# Minibinder design review: an Actinomycetes EF-hand protein

The target was an EF-hand domain-containing protein from Actinomycetes.

Target sequence: MTTAIKNDRLQKRFQKWDVNGNGRIEKSDFEAEAKRIISAFGEDQTSPQARAVQDSFKTMFEFLADKAGVGPNGSLNERQFTEVIEAQIFQEGDAGFARVVRPTISAIVGLCDTDGDGEVDQREFAKWLDAIGVEASAVAPAFRAIDVNGNGKLTVDELVHAVRDYHLGKSDVPLLGK

Starting binder: SLDDANLTPEQRRANRFLRRNFREQLEELKKEGDKDAIIRLMAFFMDRYGEFMSDKLKMELMRMYNAAL

Backbone model:
């Protein structure tokens, strides 16, 4: 149940990041995903916010490649990917996951956060979910599920926690798409 | 160099983002205690983002940086 959902979601995460579909994720796949996300928000690819998204994906790939022992220009197959995620991220708890994923989530918040305060209201969250292909009907229930204190704003930490919970099978809020 | 008094709305948004983004990265590196990484962060940030920063933001980042060393 939760373990089966986690395995399925990790497999789908790998498949989505394997942009060219060759069964291996490499630096160019993460670069392509970053470019796609920036474009989906309508952001200028040369803006500082866009640069931060690109840099965060590059750093995340370099972490995965280093822990898999394949080098910065190497590639990971699905087994290597899931083993690194389990060993380096999930087993180290929220702190381990946050260390790897938070820079990317924070950079994406920079794309949708029009006032620059680092928090996401429901309108901005709708833009986020739309950019990753999640249906508009899911926005309000997903926002309420993440906004546990009910203050109408989502912090980067709340979003990172929600991303982790989704991949662990603890929630059904698909913040990085399905 | 950008004058704080004449920033467009887009430039103000970018400067608020850059302040937050630098602070977040700096705070993580402070937890790790790696001063060489803090030095590299400052150098990287100025090189990669300096053209977007107001003079006030550059001074604010310098203050945060010096306090973290």
């Amino acid at each position: 149940m939760t373990t089966a959902i986690k395995n399925d979601r990790l497999q789908k995460r790998f498949q989505k990041w394997d942009v060219n579909g060759n069964g291996r994720i490499e630096k160019s796949d993460f670069e392509a995903e970053a470019k796609r996300i920036i474009s989906a928000f309508g952001e200028d690819q040369t803006s500082p916010q866009a640069r931060a998204v690109q840099d965060s994906f590059k750093t995340m790939f370099e972490f995965l490649a280093d822990k898999a022992g394949v080098g910065p220009n190497g590639s990971l197959n699905e087994r290597q990917f899931t083993e690194v995620i389990e060993a380096q991220i999930f087993q180290e708890g929220d702190a381990g996951f946050a260390r790897v994923v938070r820079p990317t989530i924070s950079a994406i918040v920079g794309l949708c956060d029009t006032d620059g305060d680092g928090e996401v209201d429901q309108r901005e969250f709708a833009k986020w979910l739309d950019a990753i292909g999640v249906e508009a009907s899911a926005v309000a229930p997903a926002f309420r599920a993440i906004d546990v204190n009910g203050n109408g704003k989502l912090t980067v930490d709340e979003l990172v926690h929600a991303v982790r919970d989704y991949h662990l099978g603890k929630s059904d809020v698909p913040l990085l798409g399905k | 160099s950008l004058d704080d008094a004449n920033l467009t709305p887009e430039q103000r948004r970018a400067n608020r983002f850059l302040r937050r983004n630098f602070r977040e990265q700096l705070e993580e590196l402070k937890k790790e205690g790696d001063k060489d990484a803090i030095i590299r962060l400052m150098a990287f940030f100025m090189d990669r983002y300096g053209e977007f920063m107001s003079d006030k933001l550059k001074m604010e980042l310098m203050r945060m940086y010096n306090a973290a060393l």

All structures and binding outcomes here were computed, and none was checked by experiment.

## The binder's first helix

The first edit modeled was Phe17Tyr, and it appeared to impair binding. Both rings lay against the target's Gln49, Ala52 and Gly110, so the hydroxyl added no partner. Elsewhere, hydrogen bonds from binder Arg20 to target Ser106 and from binder Tyr49 to the backbone of target Ala52 disappeared, perhaps through a small shift in the fit. The starting design remained the incumbent.

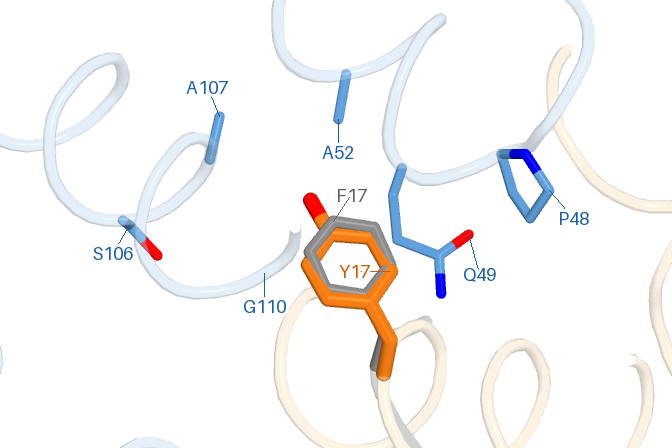
Phe17Tyr beside target Gln49, Ala52 and Gly110, with the old side chain gray, the new one orange and target residues blue. In every panel, a dashed line is a polar contact in that particular model; the text counts only contacts that most of the models share.

In the Glu24Asp variant, predicted binding was about as strong as in the incumbent. Glutamate had hydrogen-bonded to target Ser106, which the shorter aspartate only grazed. That bond seemed dispensable, and the edit was not kept.

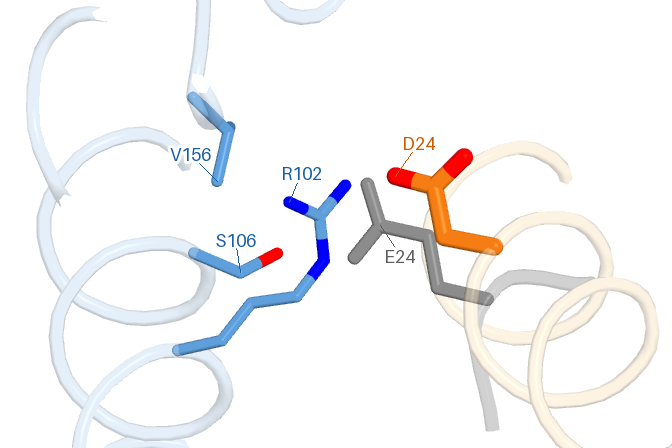
Glu24Asp with target Arg102, Ser106 and Val156.

Carrying Ala14Gly, the binder was predicted to bind better. Alanine's methyl had rested on target Pro48, whereas glycine just brushed Pro48 and Gln49. Binder Phe17 now reached that proline and binder Phe52 met target Ser47, although binder Arg16 lost its hydrogen bond to the backbone of target Asp115. Removing the methyl probably let the surfaces settle together. This variant became the incumbent.

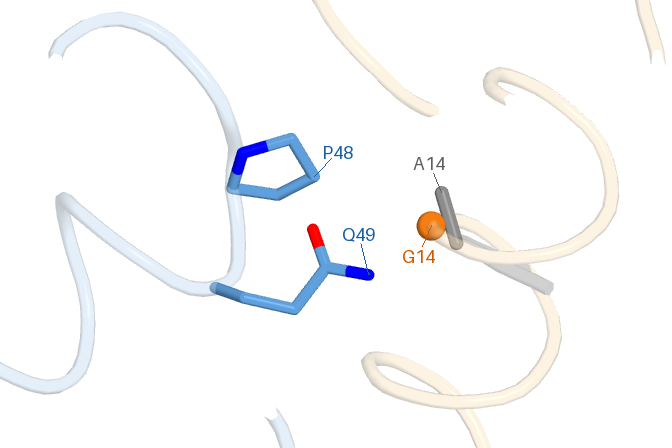
Ala14Gly facing target Pro48 and Gln49.

The Gly14Ser variant lost predicted affinity. Serine touched target Pro48 and hydrogen-bonded to target Gln49, and the bond from binder Arg16 returned, but the new contacts of binder Phe17 and Phe52 vanished. As with alanine, even a small side chain seemed to act as a spacer, so glycine stayed.

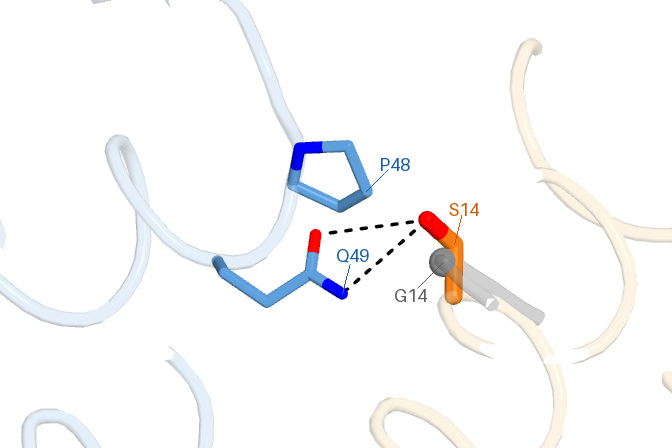
Gly14Ser facing target Pro48 and Gln49.

## Around the target's Asp55 and Ser106

Modeling Tyr49Arg, in the binder's second helix, suggested severely impaired binding. Tyrosine had lain against target Arg51 and Ala52 and hydrogen-bonded to Asp55. The variant had no reliable bound arrangement, so its contacts could not be read. Trading an aromatic ring for a positive charge beside target Arg51 was a plausible cause, and the edit was dropped.

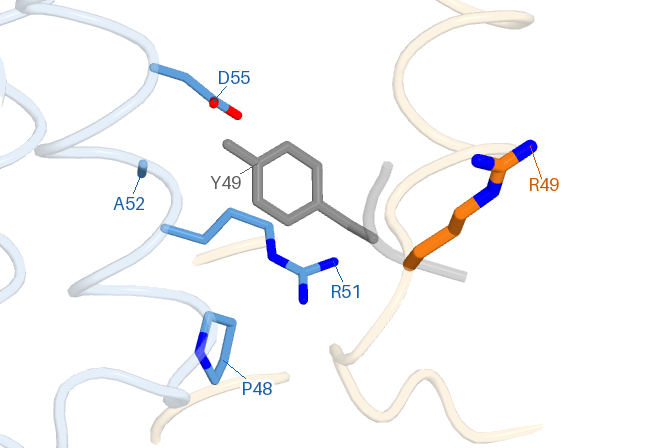
Tyr49Arg, laid onto the incumbent's pose, with target Pro48, Arg51, Ala52 and Asp55.

With Arg20Thr, in the first helix, computed binding matched the incumbent's. Arginine had hydrogen-bonded to target Ser106 and touched Gly118; threonine bonded instead to the backbone of target Gly116. Binder Glu28 also gained a salt bridge with target Arg102. These exchanges may have balanced out, and Arg20 stayed.

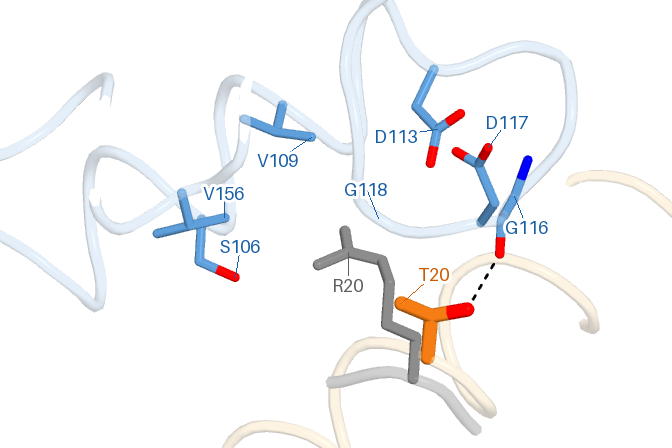
Arg20Thr near target Ser106, Gly116 and Gly118.

Carrying Asn21Tyr, the binder was expected to bind better than the incumbent. Asparagine had scarcely reached target Ser106. Tyrosine nestled among target Ala52, Pro103, Ser106 and Ala107 and hydrogen-bonded to the backbone of Pro103. Binder Arg16 and Arg20 gained bonds to the backbones of target Asp115 and Ser106, respectively, and Arg20 also met target Asp117. The large ring apparently filled vacant space between small side chains on two target helices. This variant, which retained Gly14, became the incumbent.

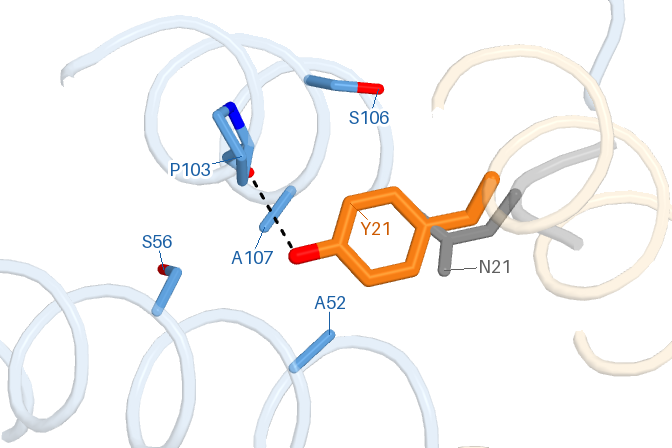
Asn21Tyr among target Ala52, Pro103, Ser106 and Ala107.

## The target's Pro48 and Arg51

The Phe52His variant kept its predicted affinity. In the binder's second helix, phenylalanine had covered target Ser47, Pro48 and Arg51. Histidine gave up Ser47, held the others and hydrogen-bonded to Arg51. A more polar ring seemed acceptable, but was not adopted.

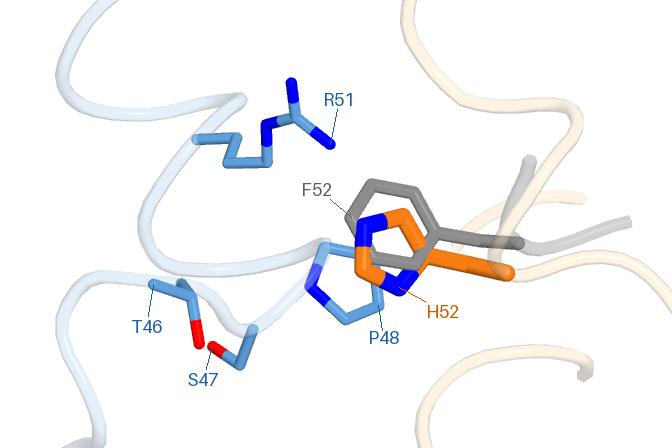
Phe52His beside target Ser47, Pro48 and Arg51.

Tyr49Phe appeared to leave modeled binding unaffected. Phenylalanine lost the hydrogen bond to target Asp55, stayed against Arg51 and Ala52, and added Pro48. Read alongside the arginine variant, this suggested that the uncharged ring mattered more than its hydroxyl. Tyrosine was retained.

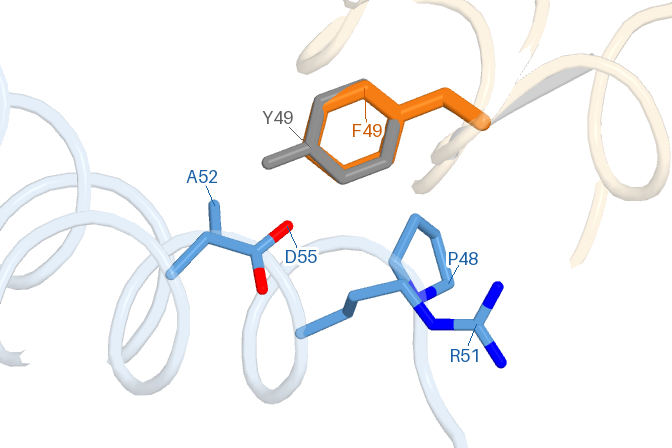
Tyr49Phe with target Pro48, Arg51, Ala52 and Asp55.

## The edges of the interface

In the Glu28Gln variant, predicted binding was as strong as before. This first-helix glutamate had only skimmed target Arg102, and glutamine leaned on target Asp94 instead. The charge seemed to contribute little, and the incumbent stood.

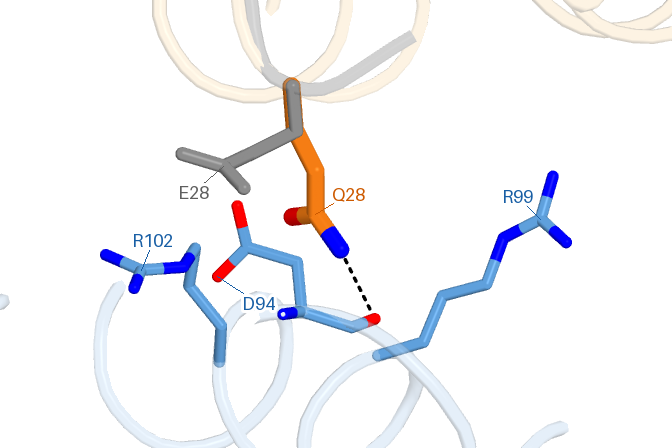
Glu28Gln near target Asp94, Arg99 and Arg102.

Carrying Gln25Glu, the binder was predicted to bind like the incumbent. Both side chains, similar in shape, rested on target Pro103. Binder Arg16 lost its bonds to the backbone of target Thr114 and Asp115, and binder Glu28 lay near both target Arg102 and the like-charged Asp157, without evident net effect. Gln25 stayed.

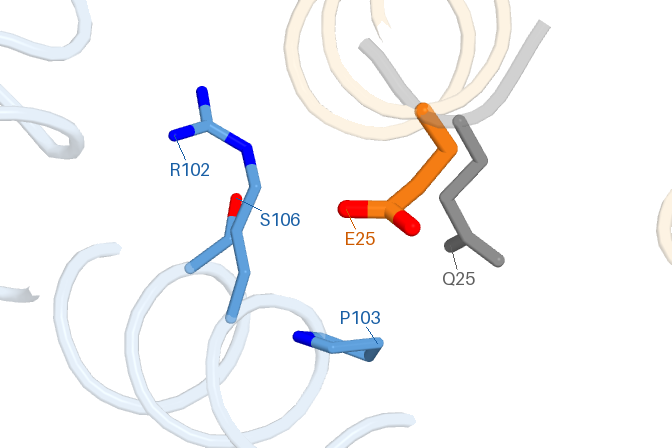
Gln25Glu beside target Arg102, Pro103 and Ser106.

The Arg16Lys variant held its computed affinity. Arginine had hydrogen-bonded to the backbone of Thr114 and Asp115 in a target loop. Lysine, also a long hydrogen-bond donor, kept the Asp115 bond and touched Gly116. It was not carried forward.

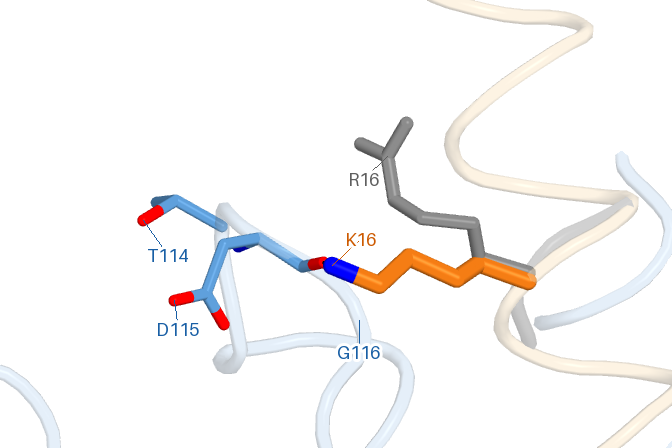
Arg16Lys at target Thr114, Asp115 and Gly116.

When Phe52Val was modeled, binding appeared unchanged. The smaller valine lost target Ser47 and Arg51 but still met Pro48. Since histidine had also been tolerated, contact with the proline might have been all this position needed. The incumbent remained.

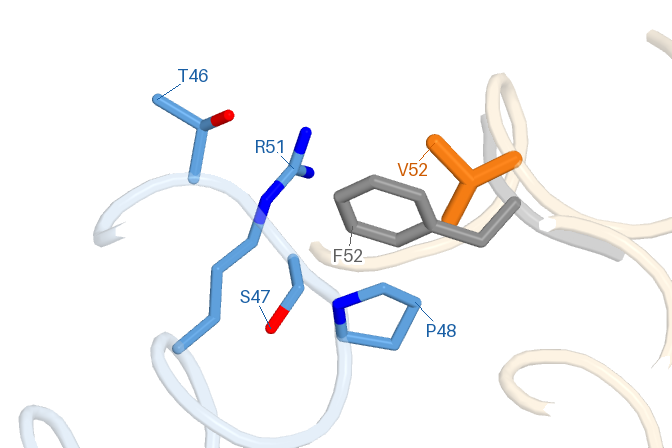
Phe52Val beside target Ser47, Pro48 and Arg51.

Retried with Gly14 and Tyr21 present, Glu24Asp again gave predicted binding as strong as the incumbent's. This time a salt bridge to target Arg102 replaced the hydrogen bond to target Ser106. Binder Glu28 also paired with Arg102 but sat near the negative target Asp157, and binder Arg13 lost its bond to the backbone of target Leu111. Gains and losses may have canceled, and Glu24 stayed.

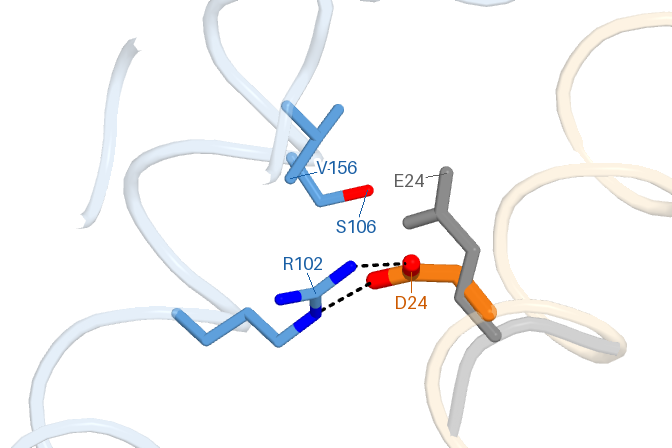
Glu24Asp with target Arg102, Ser106 and Val156.

Carrying Phe44Glu, the binder was expected to bind much as before. The second-helix ring had touched target Asp55, whereas glutamate found no lasting partner. A ring against a carboxylate probably offered little to lose. The edit was set aside.

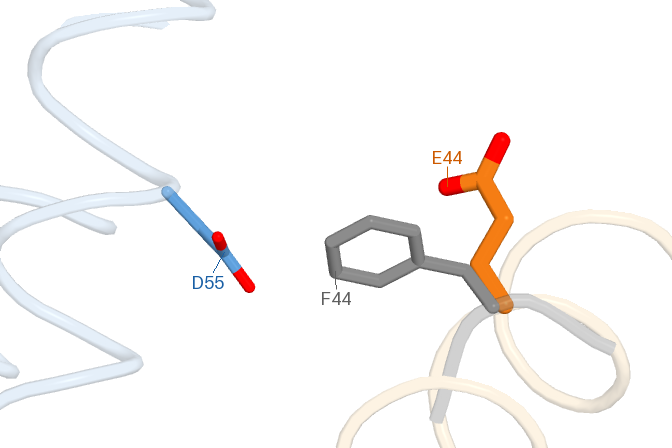
Phe44Glu near target Asp55.

The Arg16Thr variant also kept its predicted affinity and was not adopted. The short threonine gave up the bonds to target Thr114 and Asp115 and simply touched Gly116. Together with lysine, it suggested that neither length nor charge was essential here.

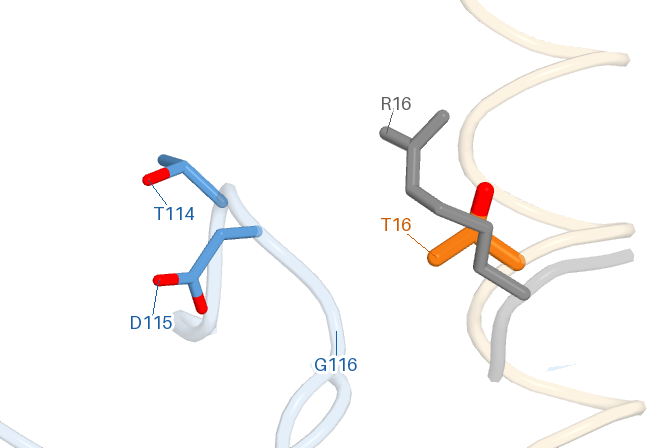
Arg16Thr at target Thr114, Asp115 and Gly116.

## What the predictions favored

The best design was Ala14Gly + Asn21Tyr, predicted to bind far better than the start and with a confidently modeled interface.

Final binder: SLDDANLTPEQRRGNRFLRRYFREQLEELKKEGDKDAIIRLMAFFMDRYGEFMSDKLKMELMRMYNAAL

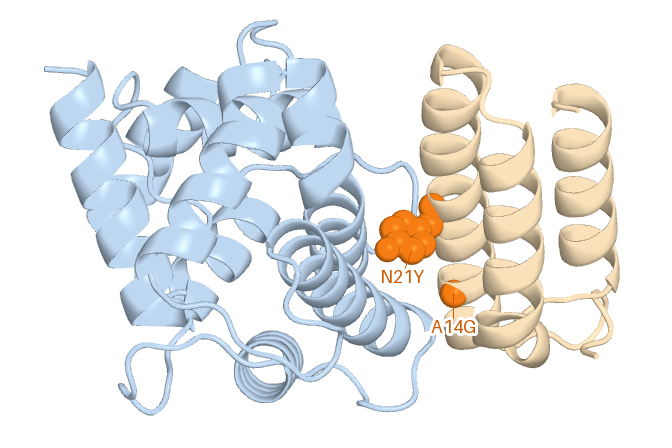
The final complex, with the target pale blue, the binder pale orange and the side chains that differ from the start as orange spheres.

The predictions favored a close fit over the target's small helical residues. On the binder, that meant glycine at 14 opposite target Pro48, phenylalanine at 17 over target Ala52 and Gly110, and tyrosine at 21 beside target Pro103 and Ala107. Binder position 49 suited an uncharged aromatic ring, either tyrosine or phenylalanine, against target Arg51 and Ala52.

The final model also held salt bridges from binder Arg13, Glu32, Arg48 and Glu51 to target Glu43, Arg99, Asp55 and Arg51, respectively, but those binder positions were never varied. Binder positions 16, 20, 24, 25, 28, 44 and 52 tolerated every substitution tried, and new polar contacts there brought no clear predicted gain. The choices to avoid, according to the predictions, were even a small side chain at binder position 14, tyrosine at 17 and, above all, arginine at 49.